# Substitutions in a nanobody against Oenococcus acylphosphatase

The target is acylphosphatase from Oenococcus: MNFIKKFKNKHVFNQESKDELPKFKNNDLVRYRIVFSGIVQHVGFRFEAEQMAVKLQLTGWVKNLANGTVEMEIQGSDKKIDSLLQYMNSLKWIEIDRMSKDPLLVLHGEKNFDVRQ

The starting nanobody, numbered sequentially along its chain, is: QLQLVESGGGLVQPGGSLRLSCEASGFTFDDDTFYWYRQAPGKQRELVAIITSGGAPQYADSVKGRFTISRDNAKNTVYLQMNSLRPEDTAIYYCAKTRHVDFLGHRFWGKGTPVTVSS

Predicted starting complex, target first:
């Protein structure tokens, strides 16, 4: 399955910030905070994100916010994180209208991806 | 509409403390990520601290244990408590936040507040 397709609403996937935090090149871990808006709660979003994060050996967590959005912190290689995002966008019952992606510092020693309540 | 205004900078002796504030006017957008950066004369701007609503605060190694970032969402304000200040902490300190999802991931910056640590 080709996850390279852009989201239906192109402006949600604009280029990465030029003010990104220092990150380690090539094979280094990166960490992002991502907030998803749209039809993203009560549609299995957190379950699908956890399943794919485990498969890709990504760490972090995912949580519903009171305002109807989903918040995620995710850590791993850029390629694997992009693969997870493309997978989430491919699911027909989930509709991601907007997404932010904020760079964070890496948390060393993080081993799991948790669903938070 | 959204504006970030830093305050609390000044001249302080080594070992002293200052508390910086970053007041956001307008709306606090849904648990946005806030950053403190600093830029010393002749140096590149560097990250100091990060705070999100859902995760623990993060700090640059140079300030860990001395600086604490916090937020008060009711006041739309982010704080940076700076303790055990050193001359190398001398810089202009900037508050920043991410832009909304409909824009590039560029940061929205405040005007900066100068901090001088000197005898």
């Amino acid at each position: 399955m080709n996850f390279i397709k852009k989201f239906k609403n192109k402006h949600v996937f604009n280029q990465e910030s030029k003010d990104e935090l220092p990150k380690f090149k090539n094979n280094d871990l990166v960490r992002y905070r991502i907030v998803f808006s749209g039809i993203v709660q009560h549609v299995g979003f957190r379950f699908e994100a956890e399943q794919m994060a485990v498969k890709l050996q990504l760490t972090g967590w995912v949580k519903n916010l009171a305002n109807g959005t989903v918040e995620m912190e995710i850590q791993g290689s850029d390629k694997k994180i992009d693969s997870l995002l493309q997978y989430m966008n491919s699911l027909k019952w989930i509709e991601i209208d907007r997404m932010s992606k904020d760079p964070l510092l890496v948390l060393h020693g993080e081993k799991n991806f948790d669903v938070r309540q | 509409q959204l504006q970030l205004v830093e305050s609390g900078g000044g001249l302080v002796q080594p070992g002293g403390s200052l508390r910086l504030s970053c007041e956001a006017s307008g709306f606090t957008f849904d648990d946005d990520t806030f950053y403190w950066y600093r830029q010393a004369p002749g140096k590149q701007r560097e990250l100091v601290a990060i705070i999100t609503s859902g995760g623990a605060p993060q700090y640059a190694d140079s300030v860990k244990g001395r600086f604490t970032i916090s937020r008060d969402n009711a006041k739309n304000t982010v704080y940076l408590q700076m303790n055990s200040l050193r001359p190398e902490d001398t810089a202009i300190y900037y508050c920043a936040k991410t832009r909304h999802v409909d824009f590039l991931g560029h940061r929205f910056w405040g005007k900066g507040t100068p901090v001088t640590v000197s005898s």

All structures and binding outcomes here are predicted by computation, and none has been measured.

## Gly55His

What happens when histidine replaces a glycine in the binder's CDR2? Predicted affinity is lower than for the parent, here the starting design. Gly55 only grazes the target's Glu73, and with His55 the binder cannot be placed reliably. The loop may need glycine's small size or backbone freedom.

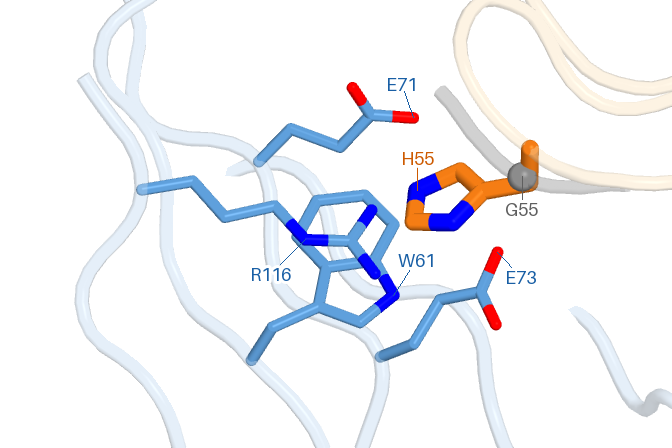
Gly55His overlaid on the parent's pose, with the old residue gray, the new one orange, and target Trp61, Glu71, Glu73 and Arg116 blue. These views use one predicted model apiece and draw its polar contacts as dashes; some don't hold up in repeat predictions, and the text doesn't count them.

## Val101Gly

How does removing a CDR3 side chain affect the design? Predicted binding is essentially unchanged, and the parent stays. Val101 brushes the target's Arg98, while Gly101, in a shifted pose, brushes Arg98, Met99 and Ser100. The valine appears to contribute little.

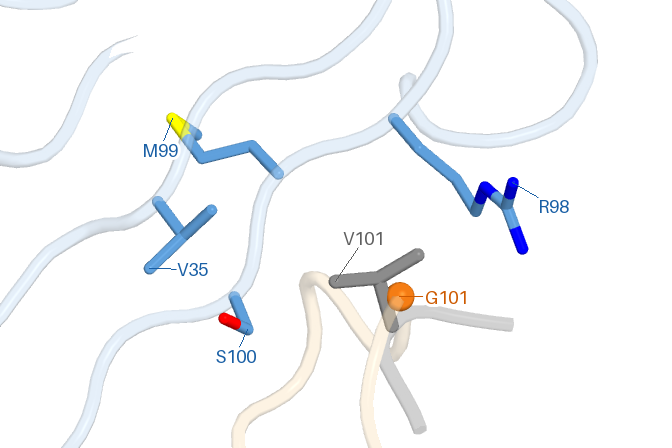
Val101Gly with target Val35, Arg98, Met99 and Ser100.

## Val101Glu

What about a negative charge at the same position? This variant underperforms in silico. Although valine lies near the target's positive Arg98, glutamate yields no dependable pose. A nearby opposite charge does not guarantee a salt bridge that repays the cost of shedding water.

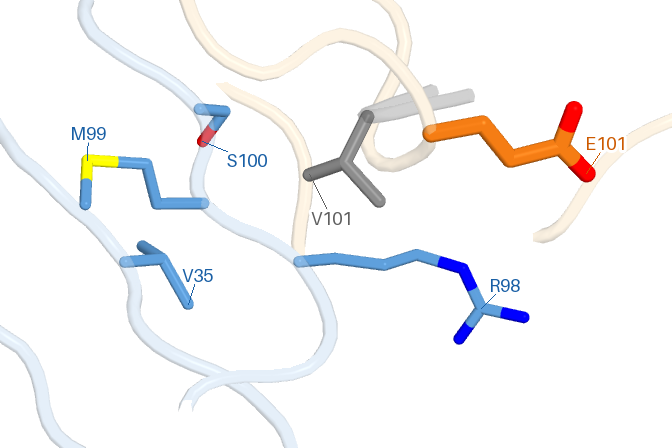
Val101Glu beside target Val35, Arg98, Met99 and Ser100.

## Gln58Leu

How does leucine compare with glutamine in CDR2? It brings a large predicted loss. Gln58 packs against the target's Leu105 and hydrogen-bonds to its backbone, whereas the variant has no convincing pose. Leucine is hydrophobic but cannot make that bond, which probably matters.

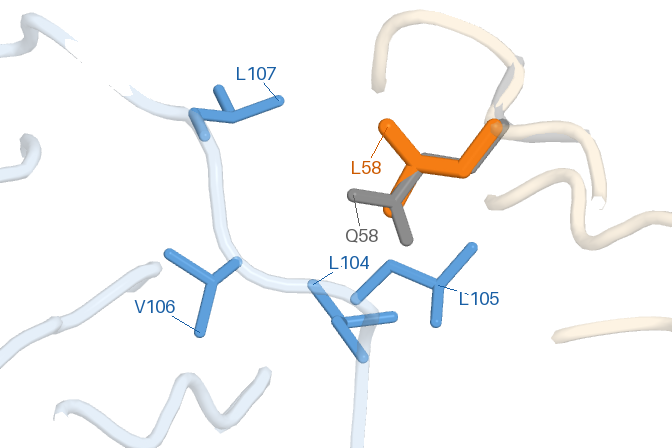
Gln58Leu on the parent's pose, with target Leu104, Leu105, Val106 and Leu107.

## Tyr35Phe

What follows from taking the hydroxyl off this CDR1 tyrosine? The substitution is predicted to weaken binding greatly. Tyr35 hydrogen-bonds to the backbone of the target's Pro103, and with phenylalanine the complex becomes uncertain. Since the ring remains, the hydroxyl is the likely key.

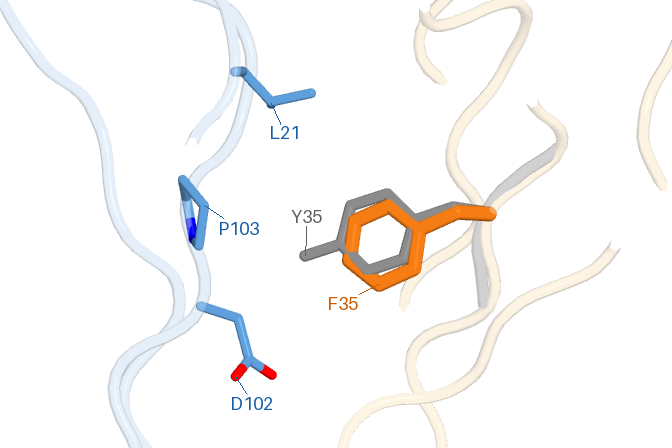
Tyr35Phe on the parent's pose, with target Leu21, Asp102 and Pro103.

## Leu104Ser

How does a small polar residue fare in place of the binder's CDR3 leucine? It gives a predicted gain, and this variant becomes the parent. Neither residue holds a consistent target contact, so local contacts do not explain the result. Elsewhere, binder Tyr35 gains packing against target Leu21 and binder Ser53 a hydrogen bond to target Arg33, suggesting an indirect effect.

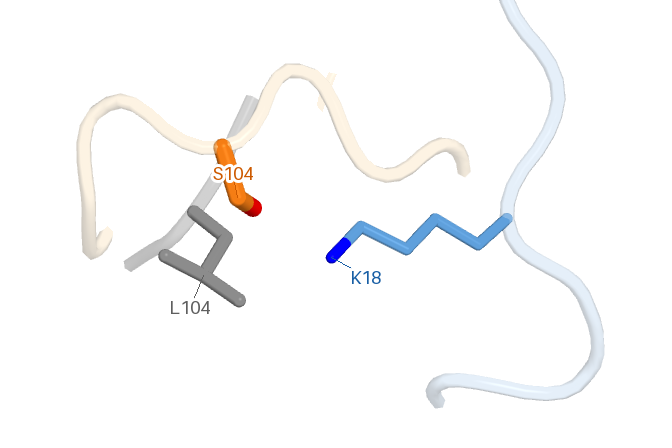
Leu104Ser near target Lys18, with the earlier binder laid onto the new pose.

## Gln58Val

What does a short, branched side chain do at CDR2 position 58? Predicted affinity is far lower. Glutamine's hold on the target's Leu105 gives way to an unresolved pose. Like leucine, valine lacks a polar group to offer that backbone.

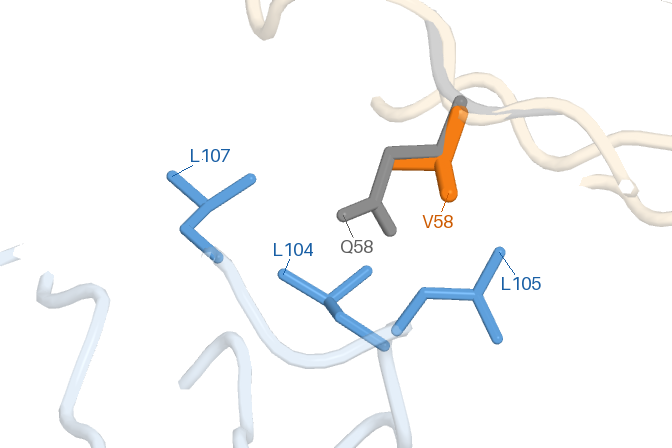
Gln58Val on the parent's pose, with target Leu104, Leu105 and Leu107.

## Thr33His

And if histidine replaces threonine in CDR1? The variant underperforms badly in silico. Binder Thr33 hydrogen-bonds to the target's Arg33 and Asp102 and rests against the latter, while His33 gives no trustworthy placement. Histidine can also form hydrogen bonds, but its ring is probably too bulky here.

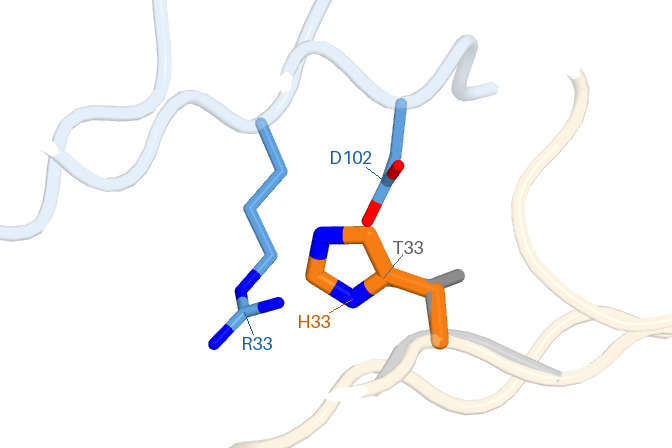
Thr33His on the parent's pose, with target Arg33 and Asp102.

## Gly55Arg

How does a long, positive side chain fare at CDR2 position 55? The predicted loss is large. Despite glycine's closeness to the target's acidic Glu73, arginine produces no reliable complex. Together with the histidine result, this suggests limited room or a backbone shape that requires glycine.

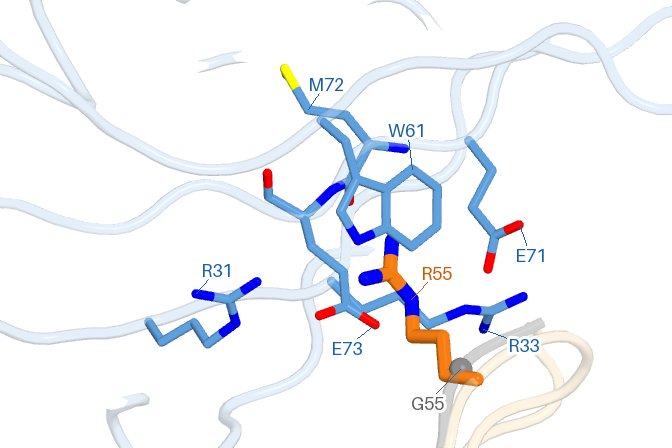
Gly55Arg on the parent's pose, with target residues including Arg33, Trp61, Glu71 and Glu73.

## Tyr35Leu and Gly54Arg

What comes of pairing leucine in CDR1 with arginine in CDR2? Together they are predicted to weaken binding sharply. In the parent, Tyr35 meets target Leu21 and bonds to the Pro103 backbone, while Gly54 skims target Trp61 and Glu71. The variant's pose is uncertain. Losing the hydroxyl could suffice, as Tyr35Phe suggests, so the effect of Gly54Arg is unknown.

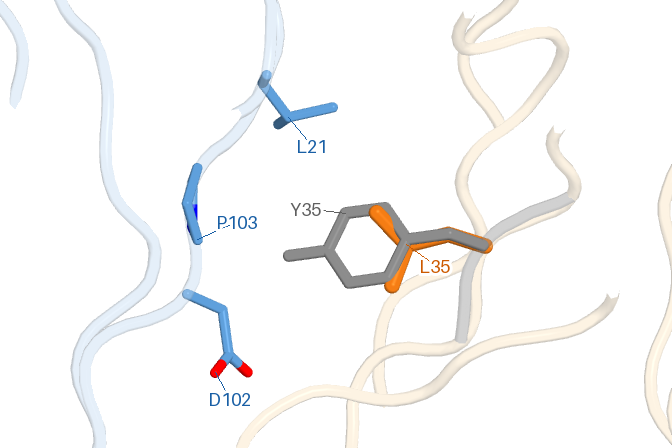
Tyr35Leu on the parent's pose, with target Leu21, Asp102 and Pro103.

## His100Leu and Arg107Phe

What if two polar CDR3 residues become hydrophobic? The result is a large predicted gain, and both substitutions join Ser104 in the parent. His100 lies against target Ser100 and hydrogen-bonds to Asp102, whereas Leu100 only grazes target Arg98 and Met99. Arg107 scarcely reaches target Asp19, Leu21 and Pro103, but Phe107 packs against Leu21 and Pro22.

The pose shifts too. Binder Tyr35 and Leu47 move their packing from target Leu21 to Pro103 and Phe24, respectively, and binder Thr98 now meets Leu21. An aromatic ring plausibly suits this nonpolar patch better than a charge, though neither substitution can be credited alone.

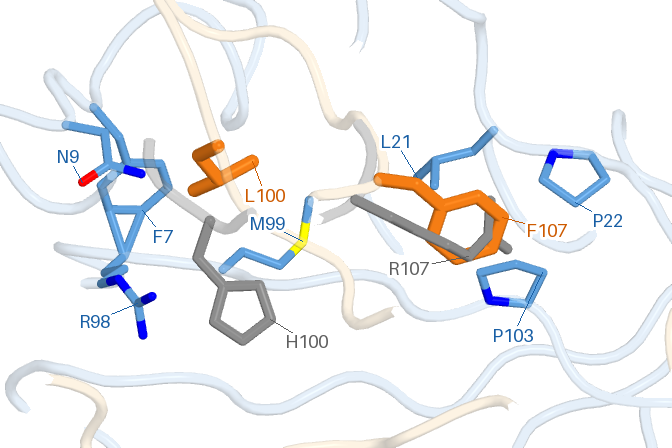
His100Leu and Arg107Phe with target residues including Leu21, Pro22, Arg98, Met99 and Pro103.

## Gln58Glu and Phe108Tyr

How do an acid in CDR2 and an added hydroxyl in CDR3 fare together? Predicted affinity is much lower. The parent's Gln58 bonds to the backbone of target Leu105, Phe108 has no persistent target contact, and the variant cannot be positioned with confidence. Glutamate's inability to donate a hydrogen bond may be responsible, but Tyr108 could also contribute.

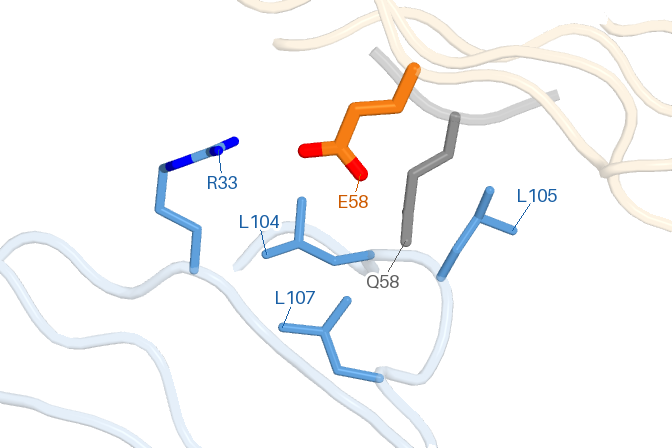
Gln58Glu with target Arg33, Leu104, Leu105 and Leu107.

## Asp32Gly

What is the effect of reducing a CDR1 aspartate to glycine? It is a predicted loss. Either residue makes only glancing contact with target Arg33, but binder Thr98 loses its packing against target Leu21. Glycine may loosen the loop, with consequences farther along the interface.

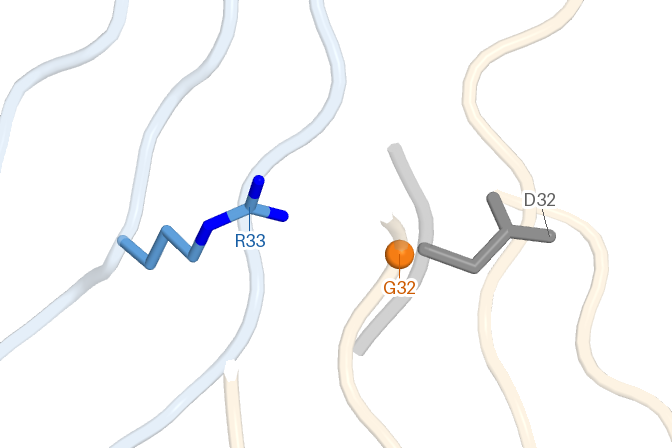
Asp32Gly beside target Arg33.

## Phe107Trp

How does a larger aromatic ring compare at CDR3 position 107? Tryptophan underperforms phenylalanine in silico. It keeps contact with target Leu21 but trades Pro22 for Pro103. In the shifted pose, binder Phe103 gains packing against target Met99, while binder Thr98 stops packing against Leu21 and Asp102. The extra bulk seems to disturb its neighbors' fit.

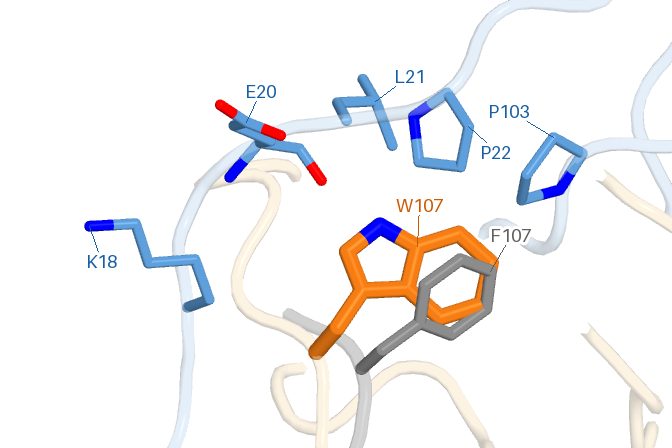
Phe107Trp with target Lys18, Glu20, Leu21, Pro22 and Pro103.

## Lys97Phe

What happens when phenylalanine replaces lysine at the base of CDR3? Binding is predicted to weaken greatly. Neither residue steadily engages the target. Binder Phe107 gains contact with target Pro103, and binder Asp31 loses a hydrogen bond to target Asn67. These changes hardly explain so large an effect; lysine may help shape the binder's loops.

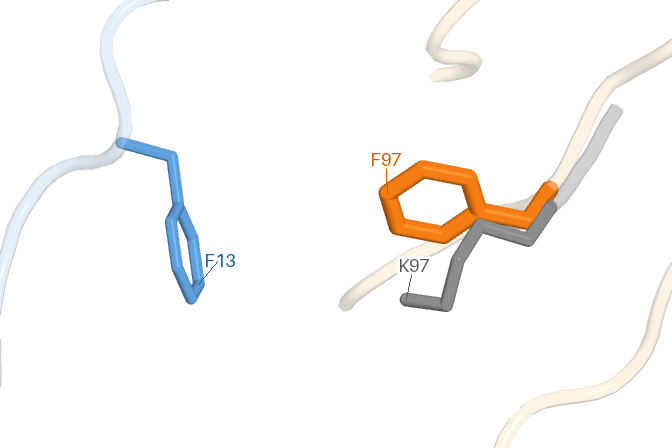
Lys97Phe with target Phe13.

## Gln58Asn

What does shortening the CDR2 glutamine by one carbon do? It causes a large predicted loss, with no credible pose. Asparagine keeps the amide but probably cannot reach the backbone of target Leu105 while packing as glutamine does. Both length and chemistry appear to count.

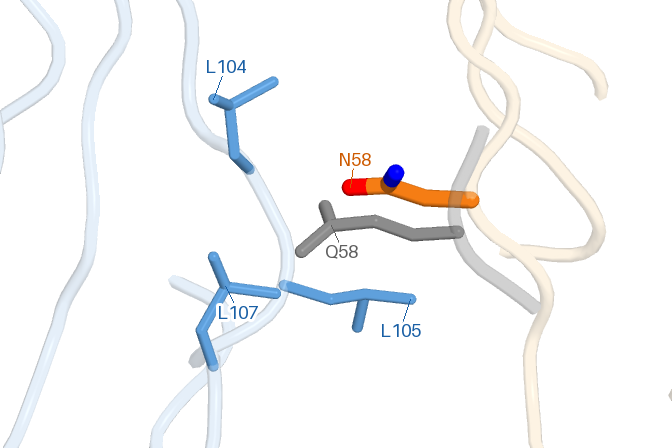
Gln58Asn with target Leu104, Leu105 and Leu107.

## Ser104Leu

How does leucine fare on returning to the binder's position 104 in CDR3? It outperforms serine in silico and is kept. Ser104 has no lasting target contact, but as the pose shifts, Leu104 packs against target Gln15 and Lys18, perhaps along their nonpolar stretches. The earlier preference for serine is reversed, presumably because Leu100 and Phe107 now set the loop where leucine can reach the target.

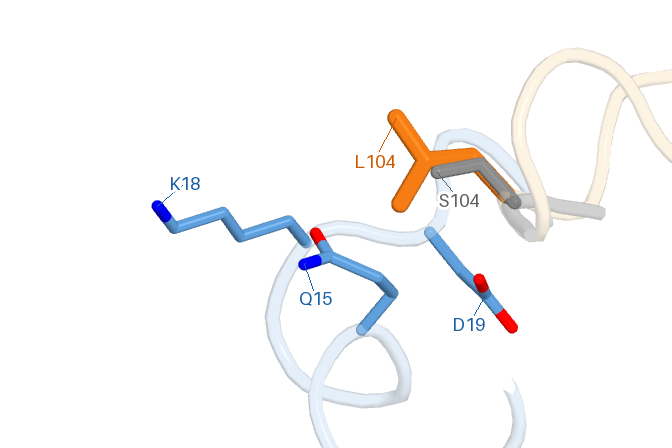
Ser104Leu with target Gln15, Lys18 and Asp19, the earlier binder laid onto the new pose.

## The resulting design

This last variant is the best overall, with predicted affinity far higher than the starting design's. Because position 104 is leucine again, only His100Leu and Arg107Phe separate the two.

Its sequence is: QLQLVESGGGLVQPGGSLRLSCEASGFTFDDDTFYWYRQAPGKQRELVAIITSGGAPQYADSVKGRFTISRDNAKNTVYLQMNSLRPEDTAIYYCAKTRLVDFLGHFFWGKGTPVTVSS

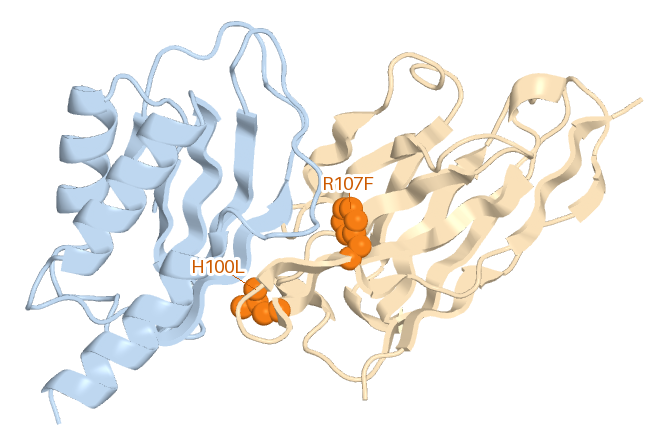
The whole final complex, with the target pale blue, the binder pale orange and side chains that differ from the start as orange spheres.

## What this target wants from a binder

The predictions favor precisely sized polar side chains facing the target's stretch from Asp102 to Leu105. Binder Thr33 offers a compact hydroxyl to Arg33 and Asp102, Tyr35 a hydroxyl to the Pro103 backbone, and Gln58 a long amide to the Leu105 backbone. Around them, the model has binder Leu47 and Ile50 covering target Phe24, Leu104 and Leu105, binder Asp31, Thr52 and Ser53 engaging target Arg33, and binder Thr98 meeting Leu21 and Asp102, though no variant tests these positions.

In CDR3, the predictions favor hydrophobic side chains in combination: Leu100 against target Arg98, Phe107 against Leu21 and Pro22, and, with that pair present, Leu104 against Gln15 and Lys18. Binder Phe103 adds packing against target His11 and Val12, while Gly105 and His106 supply hydrogen bonds to the target's Asp19 and Glu20 segment.

The predictions argue against replacing the binder's Thr33, Tyr35 or Gln58, adding bulk at Gly55, placing glutamate at 101 or enlarging Phe107 to tryptophan. They also favor keeping Asp32 and Lys97, although these binder residues have little direct contact with the target.